A binder for this site on glucan endo-1,3-beta-D-glucosidase from oak (Quercus) has a mixed chemical problem to solve. It must cover a largely nonpolar helical surface while accommodating the charged side chains and polar loop backbone around it. Structures and outcomes here are all computed, with a model judging predicted interfaces, and nothing is measured.

Target sequence: MKNIQTAVYNASLGKKIKVSTPINQAAFAEFYPPSKGSFTSEYQLCLDPIIGFLVTYKYPLLVNMYPYLSYIGDTKDIRLEYALFTSPSIIVQDGELGYQNIFYAILDAFYSALEKANGGSLKIVVSETGWPSEGGRATIFEYASLYNKNLIKHVQKGTPKKPNGPIET

Starting binder: SNMSPAERADYDRAFANPRRRMSKYSNRLLESLADGDLDLLLRTFDAMMGEAQSPRARRMVQMMRDIFAATLEQVVREAARRQ

Structure prediction before any mutation:
Amino acid sequence: MKNIQTAVYNASLGKKIKVSTPINQAAFAEFYPPSKGSFTSEYQLCLDPIIGFLVTYKYPLLVNMYPYLSYIGDTKDIRLEYALFTSPSIIVQDGELGYQNIFYAILDAFYSALEKANGGSLKIVVSETGWPSEGGRATIFEYASLYNKNLIKHVQKGTPKKPNGPIET
Amino acid sequence: SNMSPAERADYDRAFANPRRRMSKYSNRLLESLADGDLDLLLRTFDAMMGEAQSPRARRMVQMMRDIFAATLEQVVREAARRQ
């Protein structure tokens, strides 16, 4: 692509970027266990042409993932240690795959959903994630700091489903 | 689902033949991404919005527009990085 397209992007897409979001966890019809990951029919209708494009041109899929929102949405069944990467043991067993943190579980659910949508060759980039440091339940600086420290460590590895290579963030 | 009858009818019309409907606009959407053609992208979504006759159908077109705009940004940034 040319520098002219970049200039058009800066002048025009700058206005549109503020209203657009990458794929997030609301896209799931199923996500537990991760091997059952699938998109809703409604969401997949929107995604099909994009998945085809990304596969053809070898671009990654951008997703936003927030283990905090998963934890807050189900504090009865989701333990804080699963969301903060501090579990000493497997919390979720998915056939031969074991998950000690929900970040890997959500990411592998996206991979499972992509396989079902003819996007199995795509790599995923996590474009947004984080833990709030204030303003809600379990939103203290210590937890936010712990999340960020452990995230940096865990993205240096793969996931149970995709064990090779680091997770791009 | 908790759709009203009017919302259900609009949903069914919009998605009664989803593969064929996406084929109608698919080539233009893919061309806009491959060429970084924001104007074609926006015109294509304006046409799709004009066919959306319910709040739910309009929200779905808006969701597609948001995802395609994010994808176009990715394409343009990657092209710039490669130069």

The binder is an 83-residue helical miniprotein. Its third helix runs across the target's Tyr43, Cys46, Ile50 and Phe53, with its first helix alongside. Every edit is to the binder, and each trial is compared with the reference, the best design so far.

## Trial 1: positions 68 and 73

The edits are phenylalanine 68 to tyrosine and glutamate 73 to arginine. Phe68 packs against target Pro49 and Ile50, while Glu73 has no stable partner. The predicted gain is large, and the pair becomes the reference. In a shifted pose, Tyr68 keeps Ile50 and hydrogen-bonds to the target backbone at Cys46, while Arg73 reaches target Ile17 and bonds to Ser20. Either new hydrogen bond could be helping.

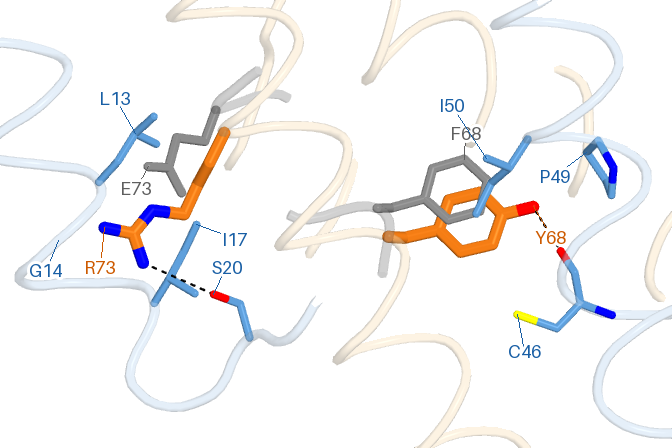
Phenylalanine 68 to tyrosine and glutamate 73 to arginine near target Ile17, Ser20, Cys46 and Ile50, with old side chains gray, new ones orange and target residues blue. Each close-up shows one of several predicted models, with close polar atoms joined by dashes; the discussion ignores those that don't recur across predictions.

## Trial 2: position 66

Next is aspartate 66 to valine, where the binder makes a backbone-to-backbone hydrogen bond with target Thr21. The design ranks far worse. Val66 only grazes the loop, the pose moves, and the bonds to target Thr21 and Cys46 disappear. Valine branches close to the backbone, which may hinder a snug approach.

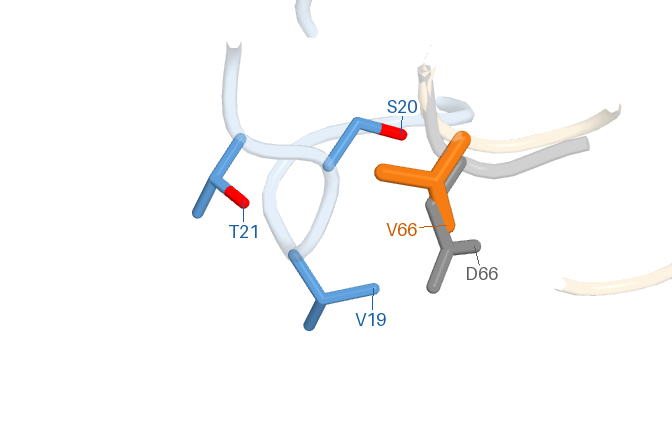
Aspartate 66 to valine beside target Val19, Ser20 and Thr21.

## Trial 3: positions 74 and 82

This trial changes glutamine 74 to methionine and arginine 82 to serine. Both original residues hydrogen-bond to target backbone, Gln74 at Pro60 and Arg82 at Tyr57 and Lys58. The predicted effect is negative. Met74 lies against target Tyr59, Pro60 and Leu62 but cannot donate a side-chain hydrogen bond, and Ser82 loses the loop. Extra packing apparently does not replace those polar anchors.

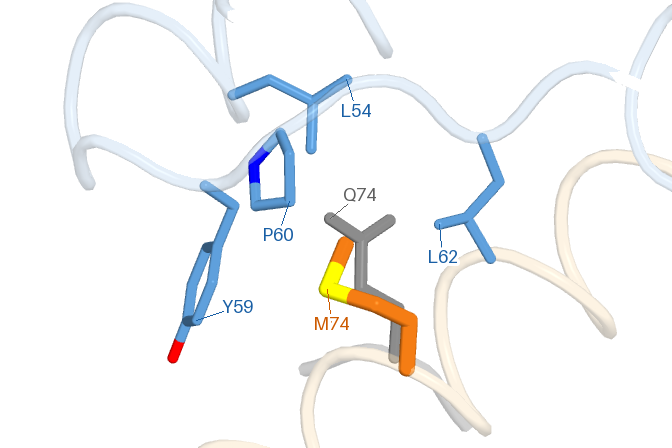
Glutamine 74 to methionine among target Tyr59, Pro60 and Leu62.

## Trial 4: positions 34, 36, 38 and 82

The edits are alanine 34 to asparagine, glycine 36 to arginine, leucine 38 to tyrosine and arginine 82 to tryptophan. Ala34 brushes target Phe53 and Tyr57, Gly36 and Leu38 bond through their backbones to target Tyr9, and Arg82 holds the Tyr57–Tyr59 stretch. Leu38 also covers target Leu13, Lys16 and Ile17. A large predicted loss follows. The pose shifts and Asn34 bonds to target Tyr57, but neither new aromatic finds a lasting partner. Giving up several anchors at once is the likely cost.

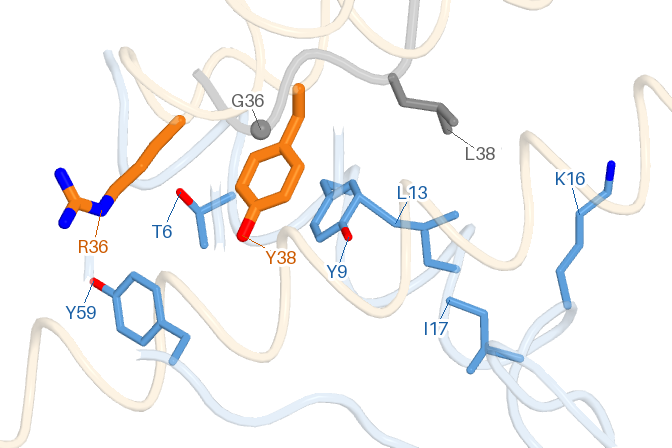
Leucine 38 to tyrosine and glycine 36 to arginine, with target Tyr9, Leu13, Lys16, Ile17 and Tyr59.

## Trial 5: position 68

The single edit is tyrosine 68 to tryptophan. The tyrosine rests on target Cys46 and Ile50 and bonds to the Cys46 backbone. By the score the result is far superior, and it becomes the reference. Trp68 keeps the hydrogen bond while spanning target Pro49 and Ile50. The indole seems to combine phenylalanine's packing with tyrosine's ability to donate a hydrogen bond.

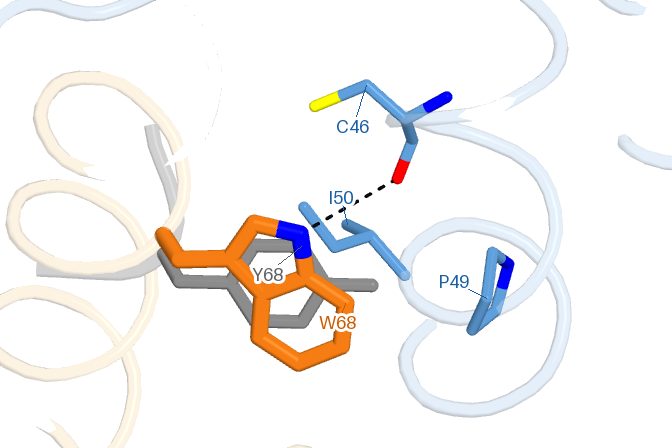
Tyrosine 68 to tryptophan against target Cys46, Pro49 and Ile50.

## Trial 6: position 64

One helical turn away, the edit is methionine 64 to phenylalanine, at a residue touching target Cys46. By the model, this design is much less likely to bind. Phe64 adds target Pro49, but binder Phe15 loses target Ser41 and binder Gln74 loses its bond to Pro60. A rigid ring beside Trp68 may fit less easily than flexible methionine.

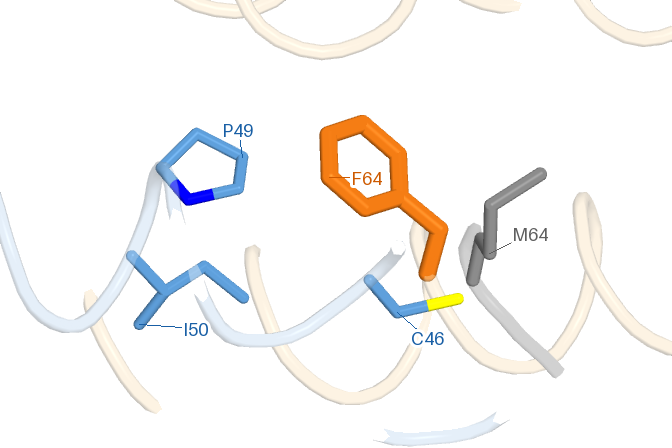
Methionine 64 to phenylalanine near target Cys46, Pro49 and Ile50.

## Trial 7: positions 65, 66, 69 and 74

Here we have arginine 65 to lysine, aspartate 66 to glutamate, alanine 69 to arginine and glutamine 74 to asparagine. In that order, the old residues skim target Val19, bond to Thr21, touch Ile17 and bond to Pro60. The variant ranks worse. Lys65 and Arg69 make no stable contact, Glu66 loses the backbone pairing, and Asn74 keeps only its packing on target Leu62. The looser hold on both loops probably matters, though no edit can be singled out.

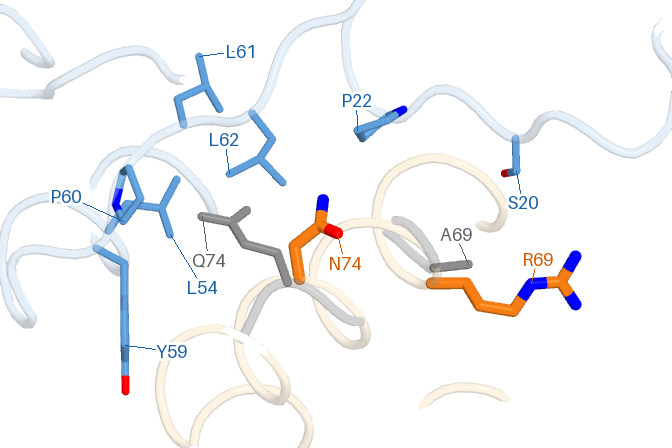
Glutamine 74 to asparagine and alanine 69 to arginine, with target Ser20, Pro22, Pro60 and Leu62.

## Trial 8: positions 18, 34, 66 and 74

The edits are proline 18 to valine, alanine 34 to arginine, aspartate 66 to leucine and glutamine 74 to asparagine. Pro18 grazes target Leu45, Ala34 touches Phe53, and Asp66 and Gln74 bond to the target backbone at Thr21 and Pro60. The result is a predicted gain, and all four edits enter the reference.

Val18 now packs against target Leu45, as do binder Phe15 and Met64, while Arg34 makes only glancing contact. Leu66 covers target Val19, Ser20 and Thr21 and, unlike valine or glutamate, preserves the backbone bond. Asn74 reaches Pro60 this time, so its bonding seems to depend on context. Added nonpolar contact with both anchors intact plausibly explains the gain, but the credit cannot be divided.

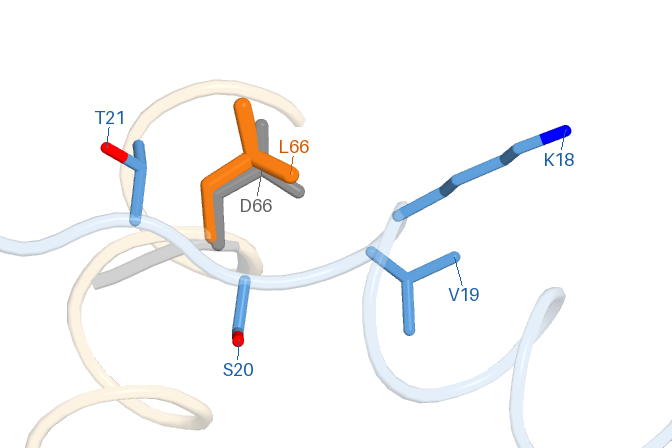
Aspartate 66 to leucine along target Val19, Ser20 and Thr21.

## Trial 9: positions 22 and 63

This trial pairs methionine 22 to asparagine with methionine 63 to phenylalanine. Met22 lightly touches target Leu45, Cys46 and Pro49, while Met63 spreads over Glu42, Tyr43 and Cys46. By the score, the pair is inferior. Asn22 bonds to the target backbone at Leu45, but Phe63 retains only Tyr43, and binder Trp68 loses its hydrogen bond. As at position 64, a ring may suit this surface less well than methionine.

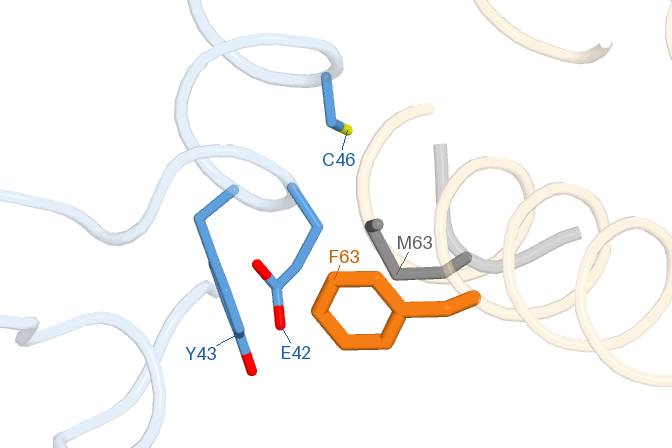
Methionine 63 to phenylalanine facing target Glu42, Tyr43 and Cys46.

## Trial 10: position 38

The edit is leucine 38 to methionine, at a residue that no longer has a consistent target contact. The ranking is essentially unchanged, and the reference stays. Met38 finds no partner either, as one might expect of a conservative swap outside the interface.

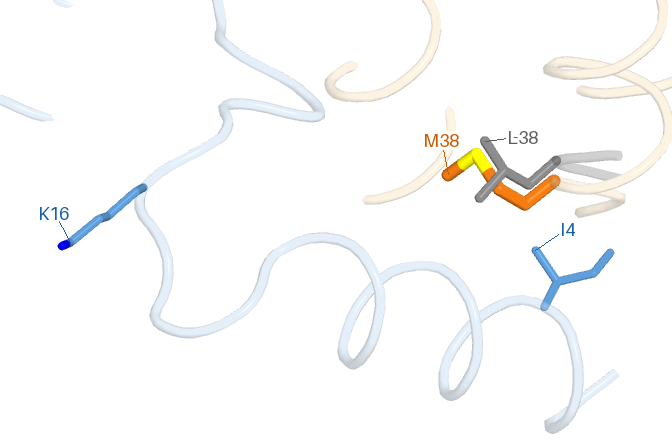
Leucine 38 to methionine, with target Ile4 and Lys16.

## Trial 11: position 65

Arginine 65 to aspartate reverses the charge of another residue without a stable target contact. The predicted effect is strongly negative. Asp65 only brushes target Lys16, yet the pose shifts, and binder Val18 and Leu30 lose target Leu45 and Pro49. The local contacts do not explain this, and the cause may lie within the binder itself.

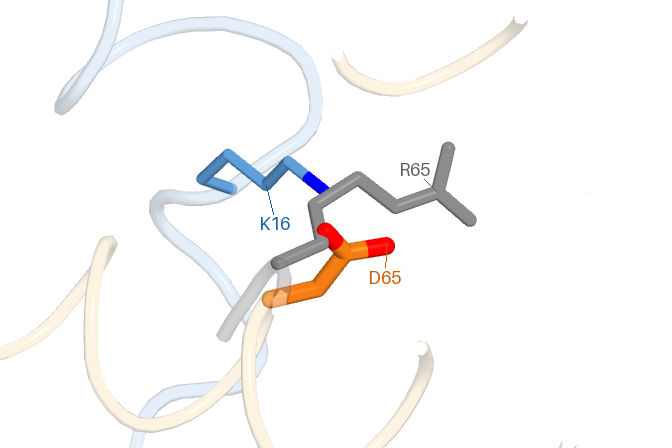
Arginine 65 to aspartate near target Lys16.

## Trial 12: positions 15, 67, 69 and 71

The edits are phenylalanine 15 to valine, isoleucine 67 to tyrosine, alanine 69 to threonine and threonine 71 to methionine. Phe15 covers target Ser41, Glu42 and Leu45, and Ile67 meets Ile23, Tyr43 and Cys46. Ala69 touches target Ser20, and Thr71 touches Ile50. This combination ranks much worse. In an altered pose, Val15 keeps only Leu45, Tyr67 bonds to Tyr43 but loses Ile23, Thr69 disengages and Met71 stays on Ile50. Three larger side chains on the binder's third helix may spoil its close fit, and the smaller Val15 may add to the cost.

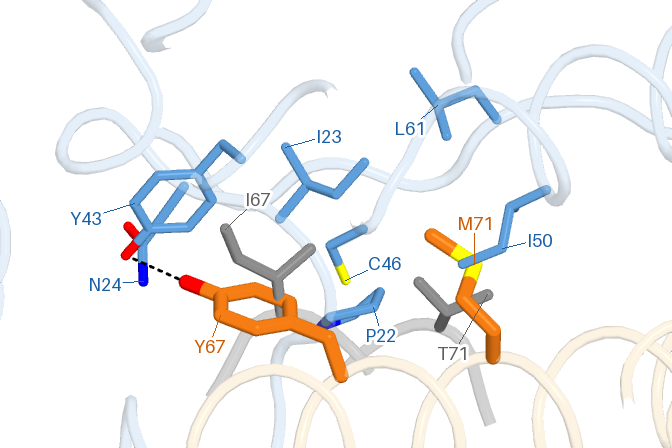
Isoleucine 67 to tyrosine and threonine 71 to methionine, with target Ile23, Tyr43, Cys46 and Ile50.

## Trial 13: positions 15, 33, 73 and 82

Now come phenylalanine 15 to histidine, leucine 33 to glutamine, arginine 73 to leucine and arginine 82 to lysine. Phe15 and Leu33 pack around target Leu45 and Phe53 respectively, while the arginines bond to target Ser20 and the Tyr57–Lys58 backbone. The predicted loss is large. The binder repositions, with His15 bonding to the target's Leu45 backbone and Leu73 touching Val19, while Gln33 and Lys82 lose contact. The combined loss of packing and hydrogen bonds is probably responsible.

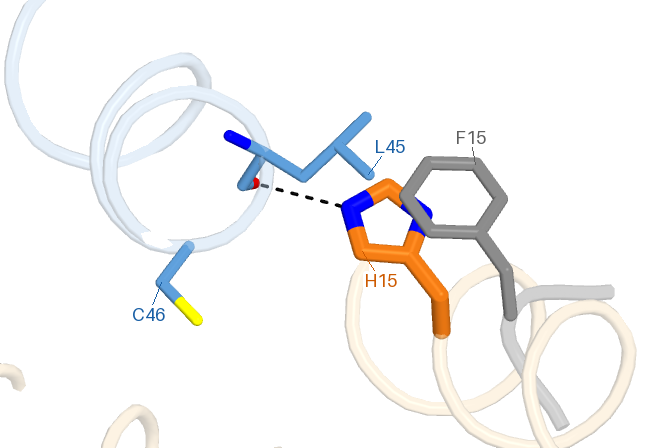
Phenylalanine 15 to histidine near target Leu45 and Cys46, with the old binder superimposed on the new pose.

## Trial 14: positions 70 and 73

The edits are alanine 70 to threonine and arginine 73 to threonine. Ala70 nestles against target Ser20, Thr21 and Pro22, and Arg73 bonds to Ser20. The model rates this variant less likely to bind. Thr70 keeps only Pro22, Thr73 makes no lasting contact, and binder Leu66 loses its bond to Thr21. Threonine may be too bulky at one position and too short at the other.

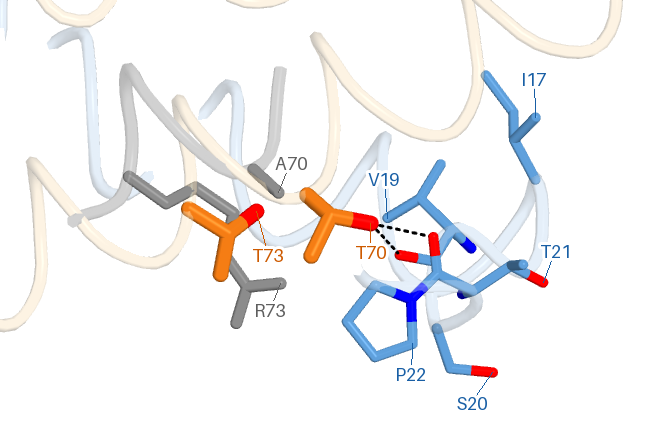
Alanine 70 to threonine and arginine 73 to threonine beside target Ser20, Thr21 and Pro22.

## Trial 15: position 33

Leucine 33 to aspartate changes a residue that lies against target Phe53. The design is far inferior by the score. The pose shifts, leaving Asp33 faintly touching target Asn3, and binder Val18 and Leu30 lose their hold on Leu45 and Pro49. A carboxylate is costly to bury against an aromatic ring, and glutamine also lost this contact, so the position appears to need a nonpolar side chain.

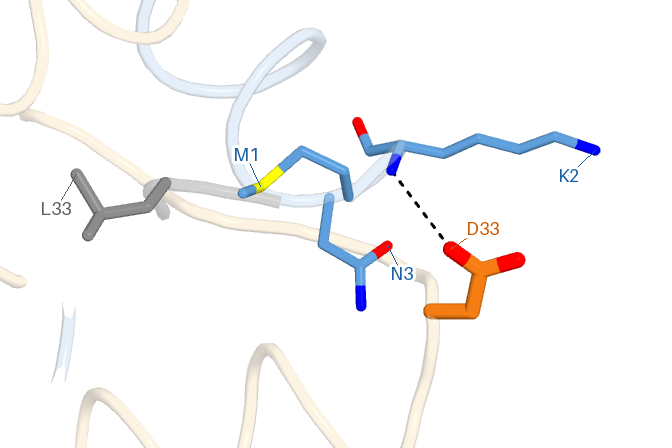
Leucine 33 to aspartate near target Met1, Lys2 and Asn3, with the old binder superimposed on the new pose.

## What the target wants

The best design is the one from trial 8, which ranks far better than the start and has a confidently predicted interface. It carries Val18, Arg34, Leu66, Trp68, Arg73 and Asn74.

Final binder: SNMSPAERADYDRAFANVRRRMSKYSNRLLESLRDGDLDLLLRTFDAMMGEAQSPRARRMVQMMRLIWAATLRNVVREAARRQ

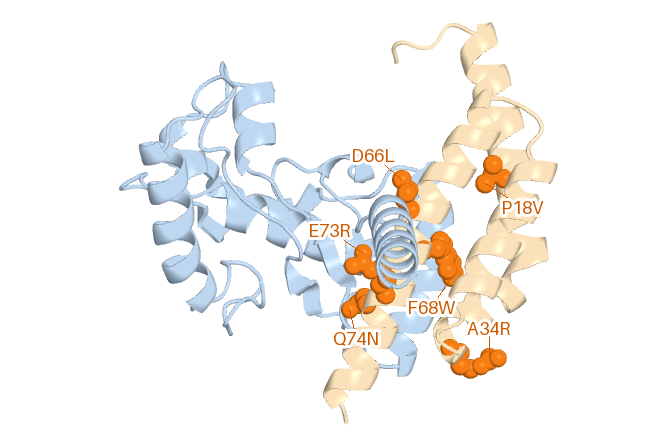
The final complex, with the target pale blue, the binder pale orange and side chains that differ from the start shown as orange spheres.

The predictions favor a nonpolar center with hydrogen bonds around it. The clearest preference is tryptophan at binder position 68, covering target Pro49 and Ile50 while bonding to the Cys46 backbone. Around it, the favored binder has flexible methionines at 63 and 64, isoleucine at 67, Phe15 and Val18 on target Leu45, and leucines at 30 and 33 on target Phe53.

Along the target's Val19–Pro22 stretch, the model favors binder Leu66 with its backbone bond intact, small alanines at 69 and 70, and a long donor at 73. The target's Tyr57–Pro60 backbone is served by an amide at binder position 74 and arginine at 82. Many of these preferences come from grouped edits and remain tentative. The single edits give firmer predicted warnings: avoid phenylalanine at 64, valine at 66, and aspartate at 33 or 65.